# Reading a minibinder's interface with Csm2

The target, the bacterial CRISPR system Cms protein Csm2: MPEYRQHHRHQQGQQQTQQSPVAEMKEKIKRYQQLKAMPAEEIVSIADRIGAHLKNIGLKTTQIRKFLDGIRKIDTQFNRGKSFNKDTVILLKPKLAYAAGRQERTVKPLMEVLDPAIDAAKDSYESFKKLLALIEGIVAYHKYYGGGD

The starting design, a 93-residue helical minibinder: SEKDELRDAVVEIFDRMMEEADNAPDSESKAEVAERYLEIVRELRDELSAAGDEEFPNIEIMLELMIVLFRAIINPNEELEGEFEEILERLLQ

The site is largely helical. Target I90, L91, P94, A97 and Y98 form a mostly nonpolar patch, met by binder residues including F14, M62, L69 and F84. Around it, target D87, K93, E104 and K108 make salt bridges with the binder.

All structures and outcomes here are computed, not measured. Each trial mutates the baseline, the best binder so far, and residues are the binder's unless marked as the target's.

## 1. L91->F

Should we prioritize L91->F when choosing binders to make? Yes, predicted binding rises sharply. The leucine touches target L91, while the larger ring reaches target T88 as well. Broader packing probably outweighs the loss of a backbone hydrogen bond from P76 to target R102. This becomes the baseline.

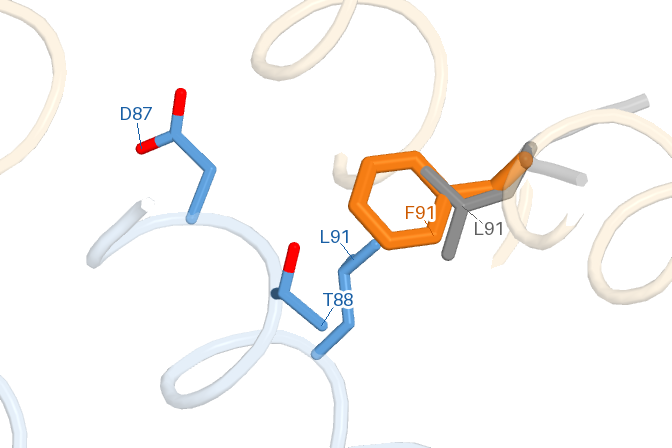
L91->F, with the old side chain gray, the new one orange, and target D87, T88 and L91 blue. Each close-up shows one of several predicted models, with close polar atoms joined by dashes; only those that persist from model to model count as bonds in the text.

## 2. E81->Q/F84->E

If built, would E81->Q/F84->E beat the baseline? Probably not; it is predicted to fall far short. E81 holds target Y98 and forms a salt bridge with target R102, while F84 lies against target P94, K95 and Y98. Neither replacement keeps a stable contact, so either could be responsible.

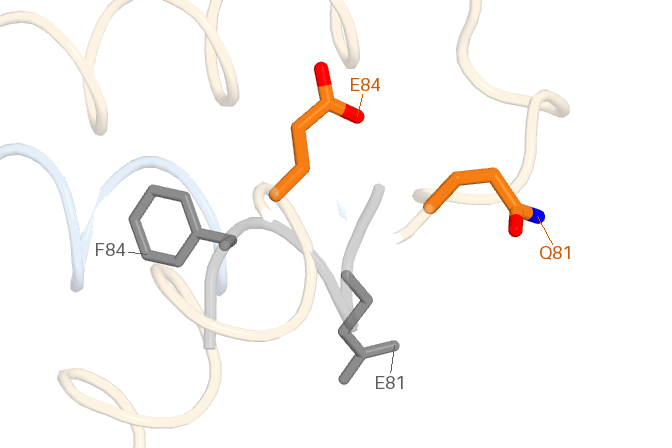
E81->Q/F84->E, with the old binder laid onto the new pose.

## 3. A72->R/L88->M

Does A72->R/L88->M outperform the baseline? No, its modelled binding is weaker. R72 keeps alanine's contact with target Y98 and adds target G101, but brings a positive charge near target R102. M88 only grazes target K95, where leucine rests. Repulsion and looser packing may both contribute.

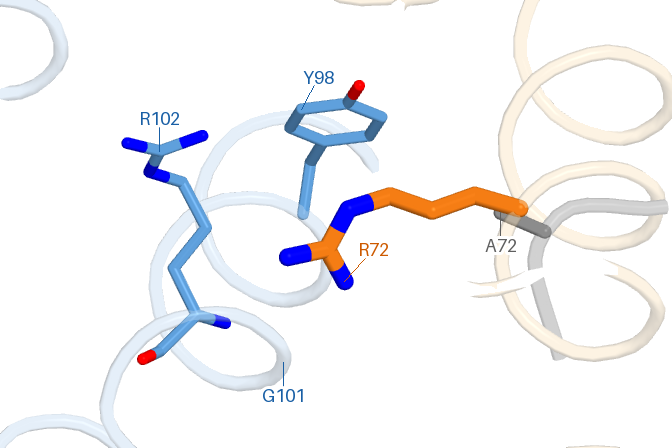
A72->R with target Y98, G101 and R102.

## 4. E78->D/L92->F

Does binding rise after E78->D/L92->F? Yes, it is predicted to, and both mutations join the baseline. L92 just brushes target Q77, whereas F92 settles against target I74 and T88. Neither acid at 78 makes a lasting contact, so the ring is the likelier cause, though the pair does not isolate it.

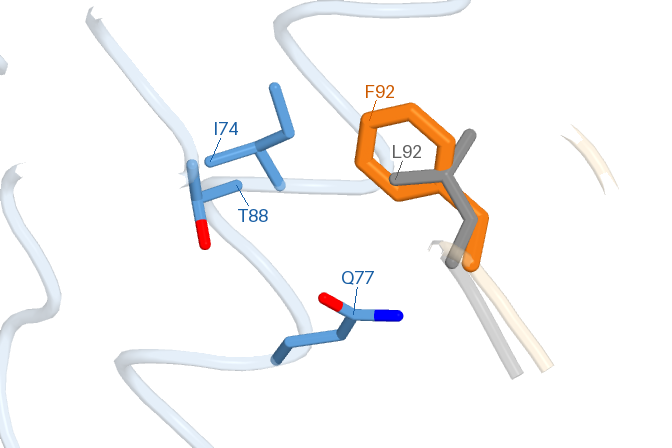
L92->F with target I74, Q77 and T88.

## 5. V11->E/N58->A

Does V11->E/N58->A deserve priority? No, expected binding falls. E11 trades valine's contact with target K93 for target I90 and a salt bridge to target K122, but sits near the like charge of target D119. A58 still touches target D87 without asparagine's hydrogen bond. The new bridge apparently cannot cover these costs.

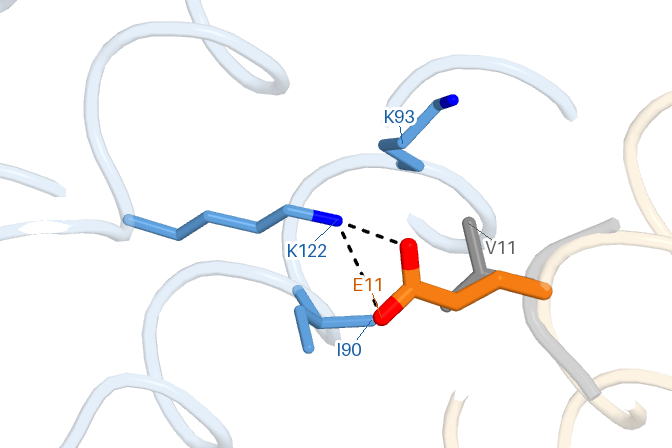
V11->E with target I90, K93 and K122.

## 6. A72->M/E85->D

Would a binder made with A72->M/E85->D beat the baseline? Probably not; computed binding is much weaker. M72 meets target Y98 as alanine does, and position 85, previously unengaged, gains a salt bridge to target K66. However, K30 loses its bridge to target E104 and I61 leaves target L91, suggesting a wider disturbance.

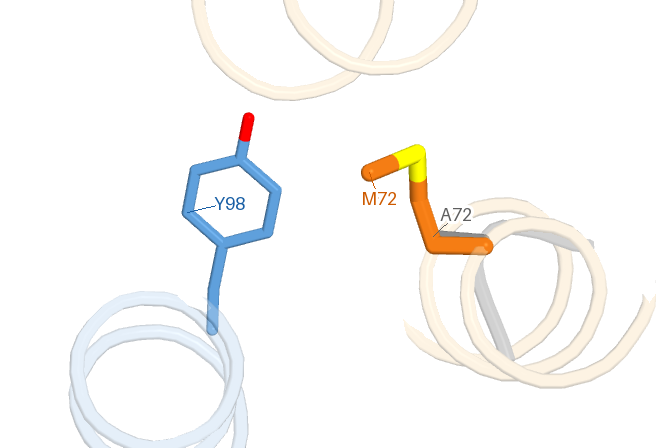
A72->M beside target Y98.

## 7. D22->M/F84->M

Is D22->M/F84->M a stronger binder than the baseline? No, it is predicted to underperform. M22 escapes aspartate's repulsion from target E112, but its salt bridge to target K108 gives way to simple packing. M84 keeps target Y98 while losing the ring's contacts with target P94 and K95. Either loss could matter.

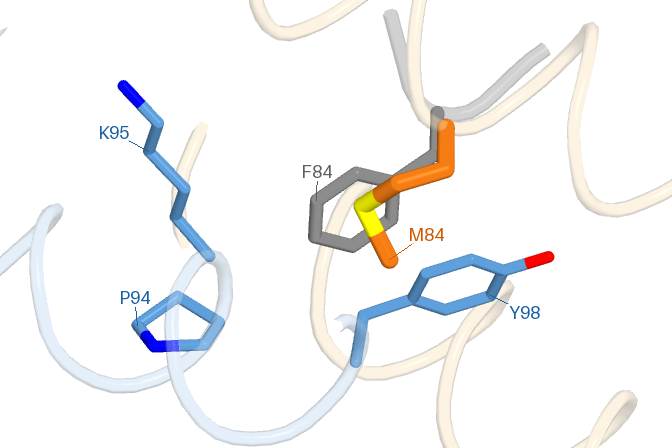
F84->M with target P94, K95 and Y98.

## 8. L80->I/F92->R

Will L80->I/F92->R raise binding? No, the prediction is a steep fall. Position 80 loses only a glancing contact with target Y98. R92 gives up the ring's packing against target I74 and T88 and approaches the positive target K73, plausibly the greater cost. A72 also loses target Y98.

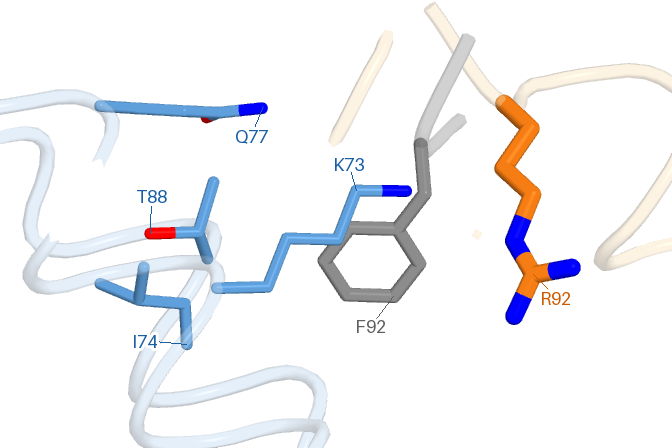
F92->R with target K73, I74, Q77 and T88.

## 9. M62->R/F84->A

Should we put M62->R/F84->A forward for making? No, predicted binding drops heavily. In the baseline, M62 covers target I90, L91 and P94, and F84 covers target P94, K95 and Y98. The variant cannot be placed reliably, so its contacts are unknown. Burying a charge while removing a ring may undo the nonpolar core.

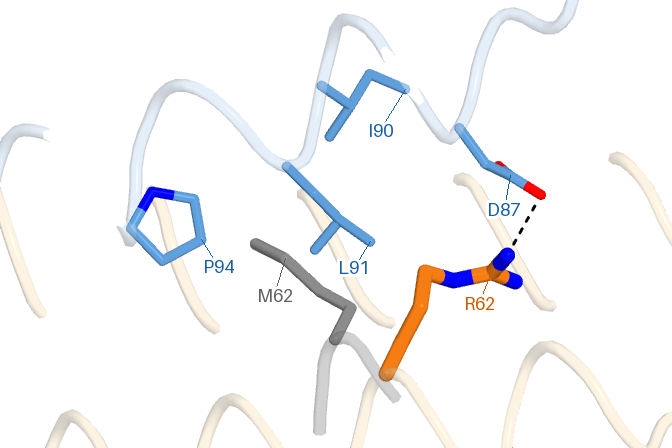
M62->R with target D87, I90, L91 and P94.

## 10. L69->Y

Suppose we built L69->Y: would it beat the baseline? Probably not; modelled binding is far weaker. Both side chains meet target A97 and Y98, so those contacts do not explain the result. K30 now lies near the like charge of target K108, perhaps because the bulkier ring shifts the binder.

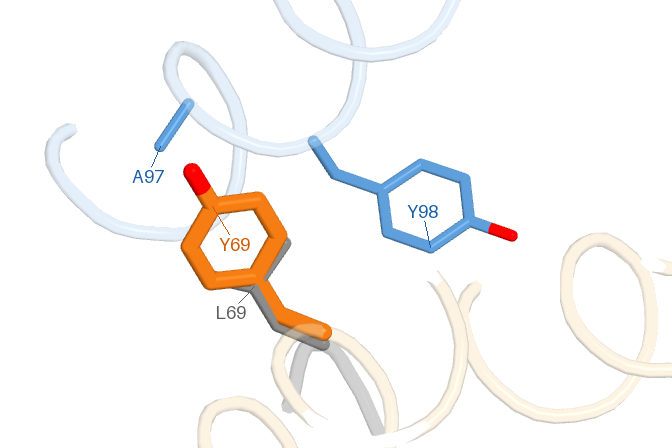
L69->Y with target A97 and Y98.

## 11. L69->M/F92->Q

Does L69->M/F92->Q outdo the baseline? No, it is predicted to trail by a wide margin. M69 retains leucine's partners, target A97 and Y98. The polar Q92 loses target I74 and T88 and only skims target K73. That lost packing is a plausible cause, although methionine may also fit poorly.

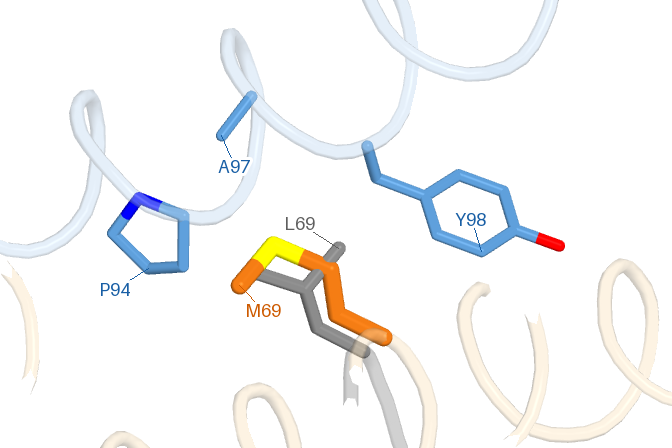
L69->M with target P94, A97 and Y98.

## 12. L69->F/F92->R

Does binding increase with L69->F/F92->R? No, computed binding falls sharply, and no dependable pose emerges. We can only infer that a ring crowds leucine's place on target A97 and Y98, or that arginine cannot replace phenylalanine against target I74 and T88.

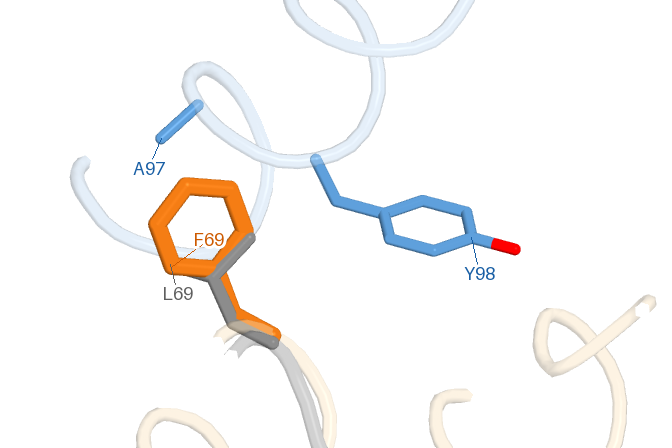
L69->F with target A97 and Y98.

## 13. N58->Y/I61->W

Is N58->Y/I61->W one to prioritize? No, expected binding is much lower. Y58 leans on target N85 and D87 but loses asparagine's hydrogen bond to the latter. W61 scarcely meets target L91, against which isoleucine packs. These large rings may not fit the available space.

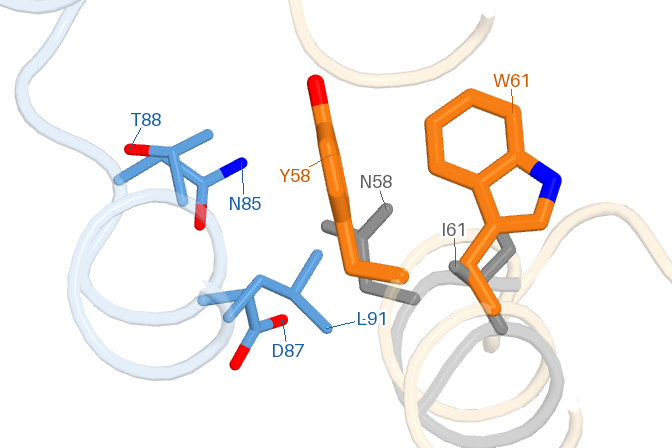
N58->Y/I61->W with target N85, D87, T88 and L91.

## 14. A72->M

Would A72->M, built on its own, beat the baseline? Probably not; predicted binding falls short. Position 72 still meets target Y98. E85 gains contact with that tyrosine and K3 bridges to target D87, but F14 and L69 leave target A97, and K30 loses target E104. The longer side chain seems to unseat other parts of the interface.

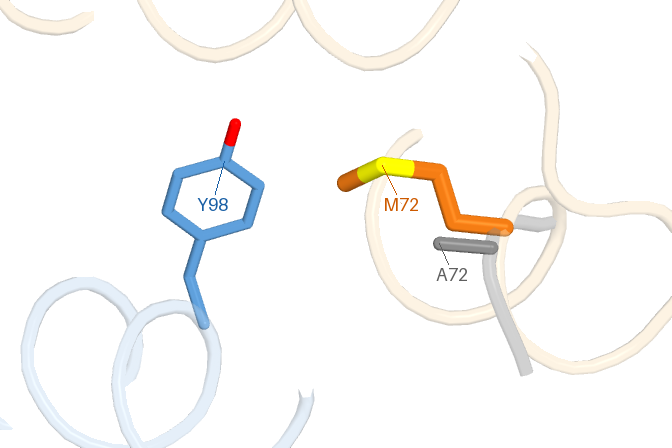
A72->M with target Y98.

## 15. N58->V/F92->L

Does N58->V/F92->L outperform the baseline? No, they are predicted to bind about alike, and the baseline stays. V58 loses the hydrogen bond to target D87 but adds packing against target L91. L92 gives up the ring's packing and only brushes target I74 and Q77. Gains and losses may cancel, or both may be small.

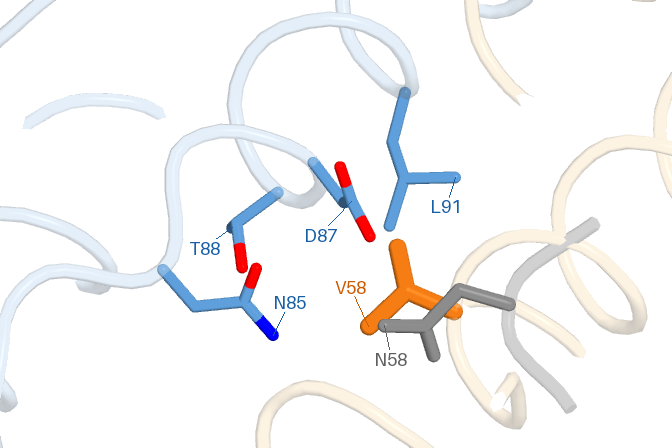
N58->V with target N85, D87, T88 and L91.

## 16. E60->L/L88->F

Does binding go up after E60->L/L88->F? Yes, modelled binding rises, and both mutations are kept. F88 retains leucine's contact with target K95 and extends to target G70, where the absence of a side chain may leave room for a ring. Neither residue at 60 engages the target steadily, though an indirect effect is possible. Elsewhere, L69 gains target P94 and K3 and I59 gain target D87, while N58 loses its hydrogen bond and F92 leaves target T88.

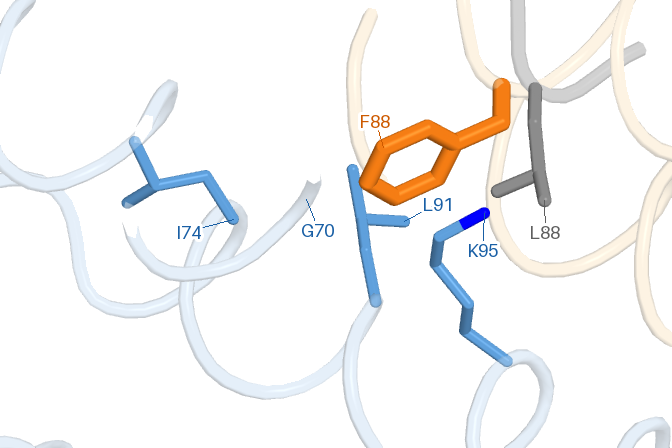
L88->F with target G70, I74, L91 and K95.

## 17. N75->K/L80->Y

Should we prioritize N75->K/L80->Y? There is no particular reason to; predicted binding is essentially unchanged, so the baseline stands. Loop position 75 has no stable target contact either way, and Y80, like leucine, merely grazes target Y98. I59 and A72 lose their packing on the target at little apparent cost.

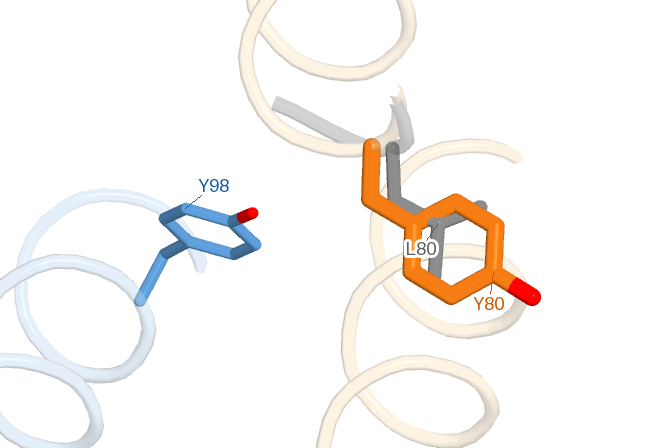
L80->Y beside target Y98.

## What does this target want?

The best design carries E60->L/E78->D/L88->F/L91->F/L92->F: SEKDELRDAVVEIFDRMMEEADNAPDSESKAEVAERYLEIVRELRDELSAAGDEEFPNILIMLELMIVLFRAIINPNDELEGEFEEIFERFFQ

Its interface is confidently modelled, and it is predicted to bind far better than the start.

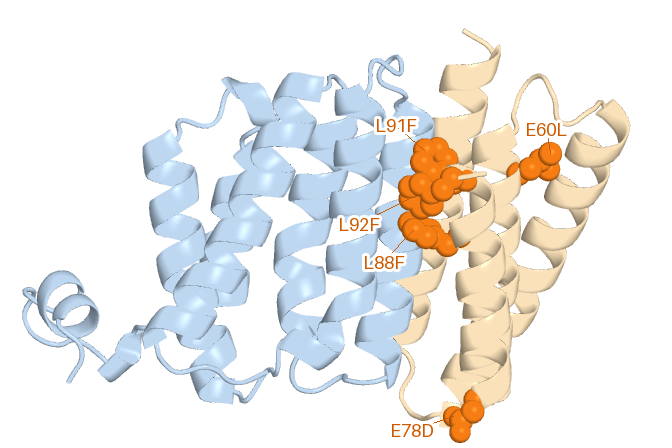
The final complex, target pale blue and binder pale orange, with side chains changed from the start as orange spheres.

The predictions favor phenylalanines along the binder's fourth helix: F84 on target P94, K95 and Y98, F88 on target G70 and K95, F91 on target T88 and L91, and F92 on target K73 and I74. Only the benefit of F91 is isolated, and leucine at 92 is tolerated alongside V58.

Beside these rings, they favor keeping nonpolar I61 and M62 against target L91, leucine at 69 and a small alanine at 72 against target Y98, and F14 over target P94 and A97. Around the rim, the best design retains complementary charges, including D22 with target K108, K30 with target E104 and E81 with target R102.

The predictions disfavor extra bulk at 69 or 72, even when the side chain keeps its partners. From paired mutations, and so less certainly, they also disfavor charge at 62, 84 or 92, glutamine at 81 or 92, a smaller residue at 84, and large rings at 58 and 61.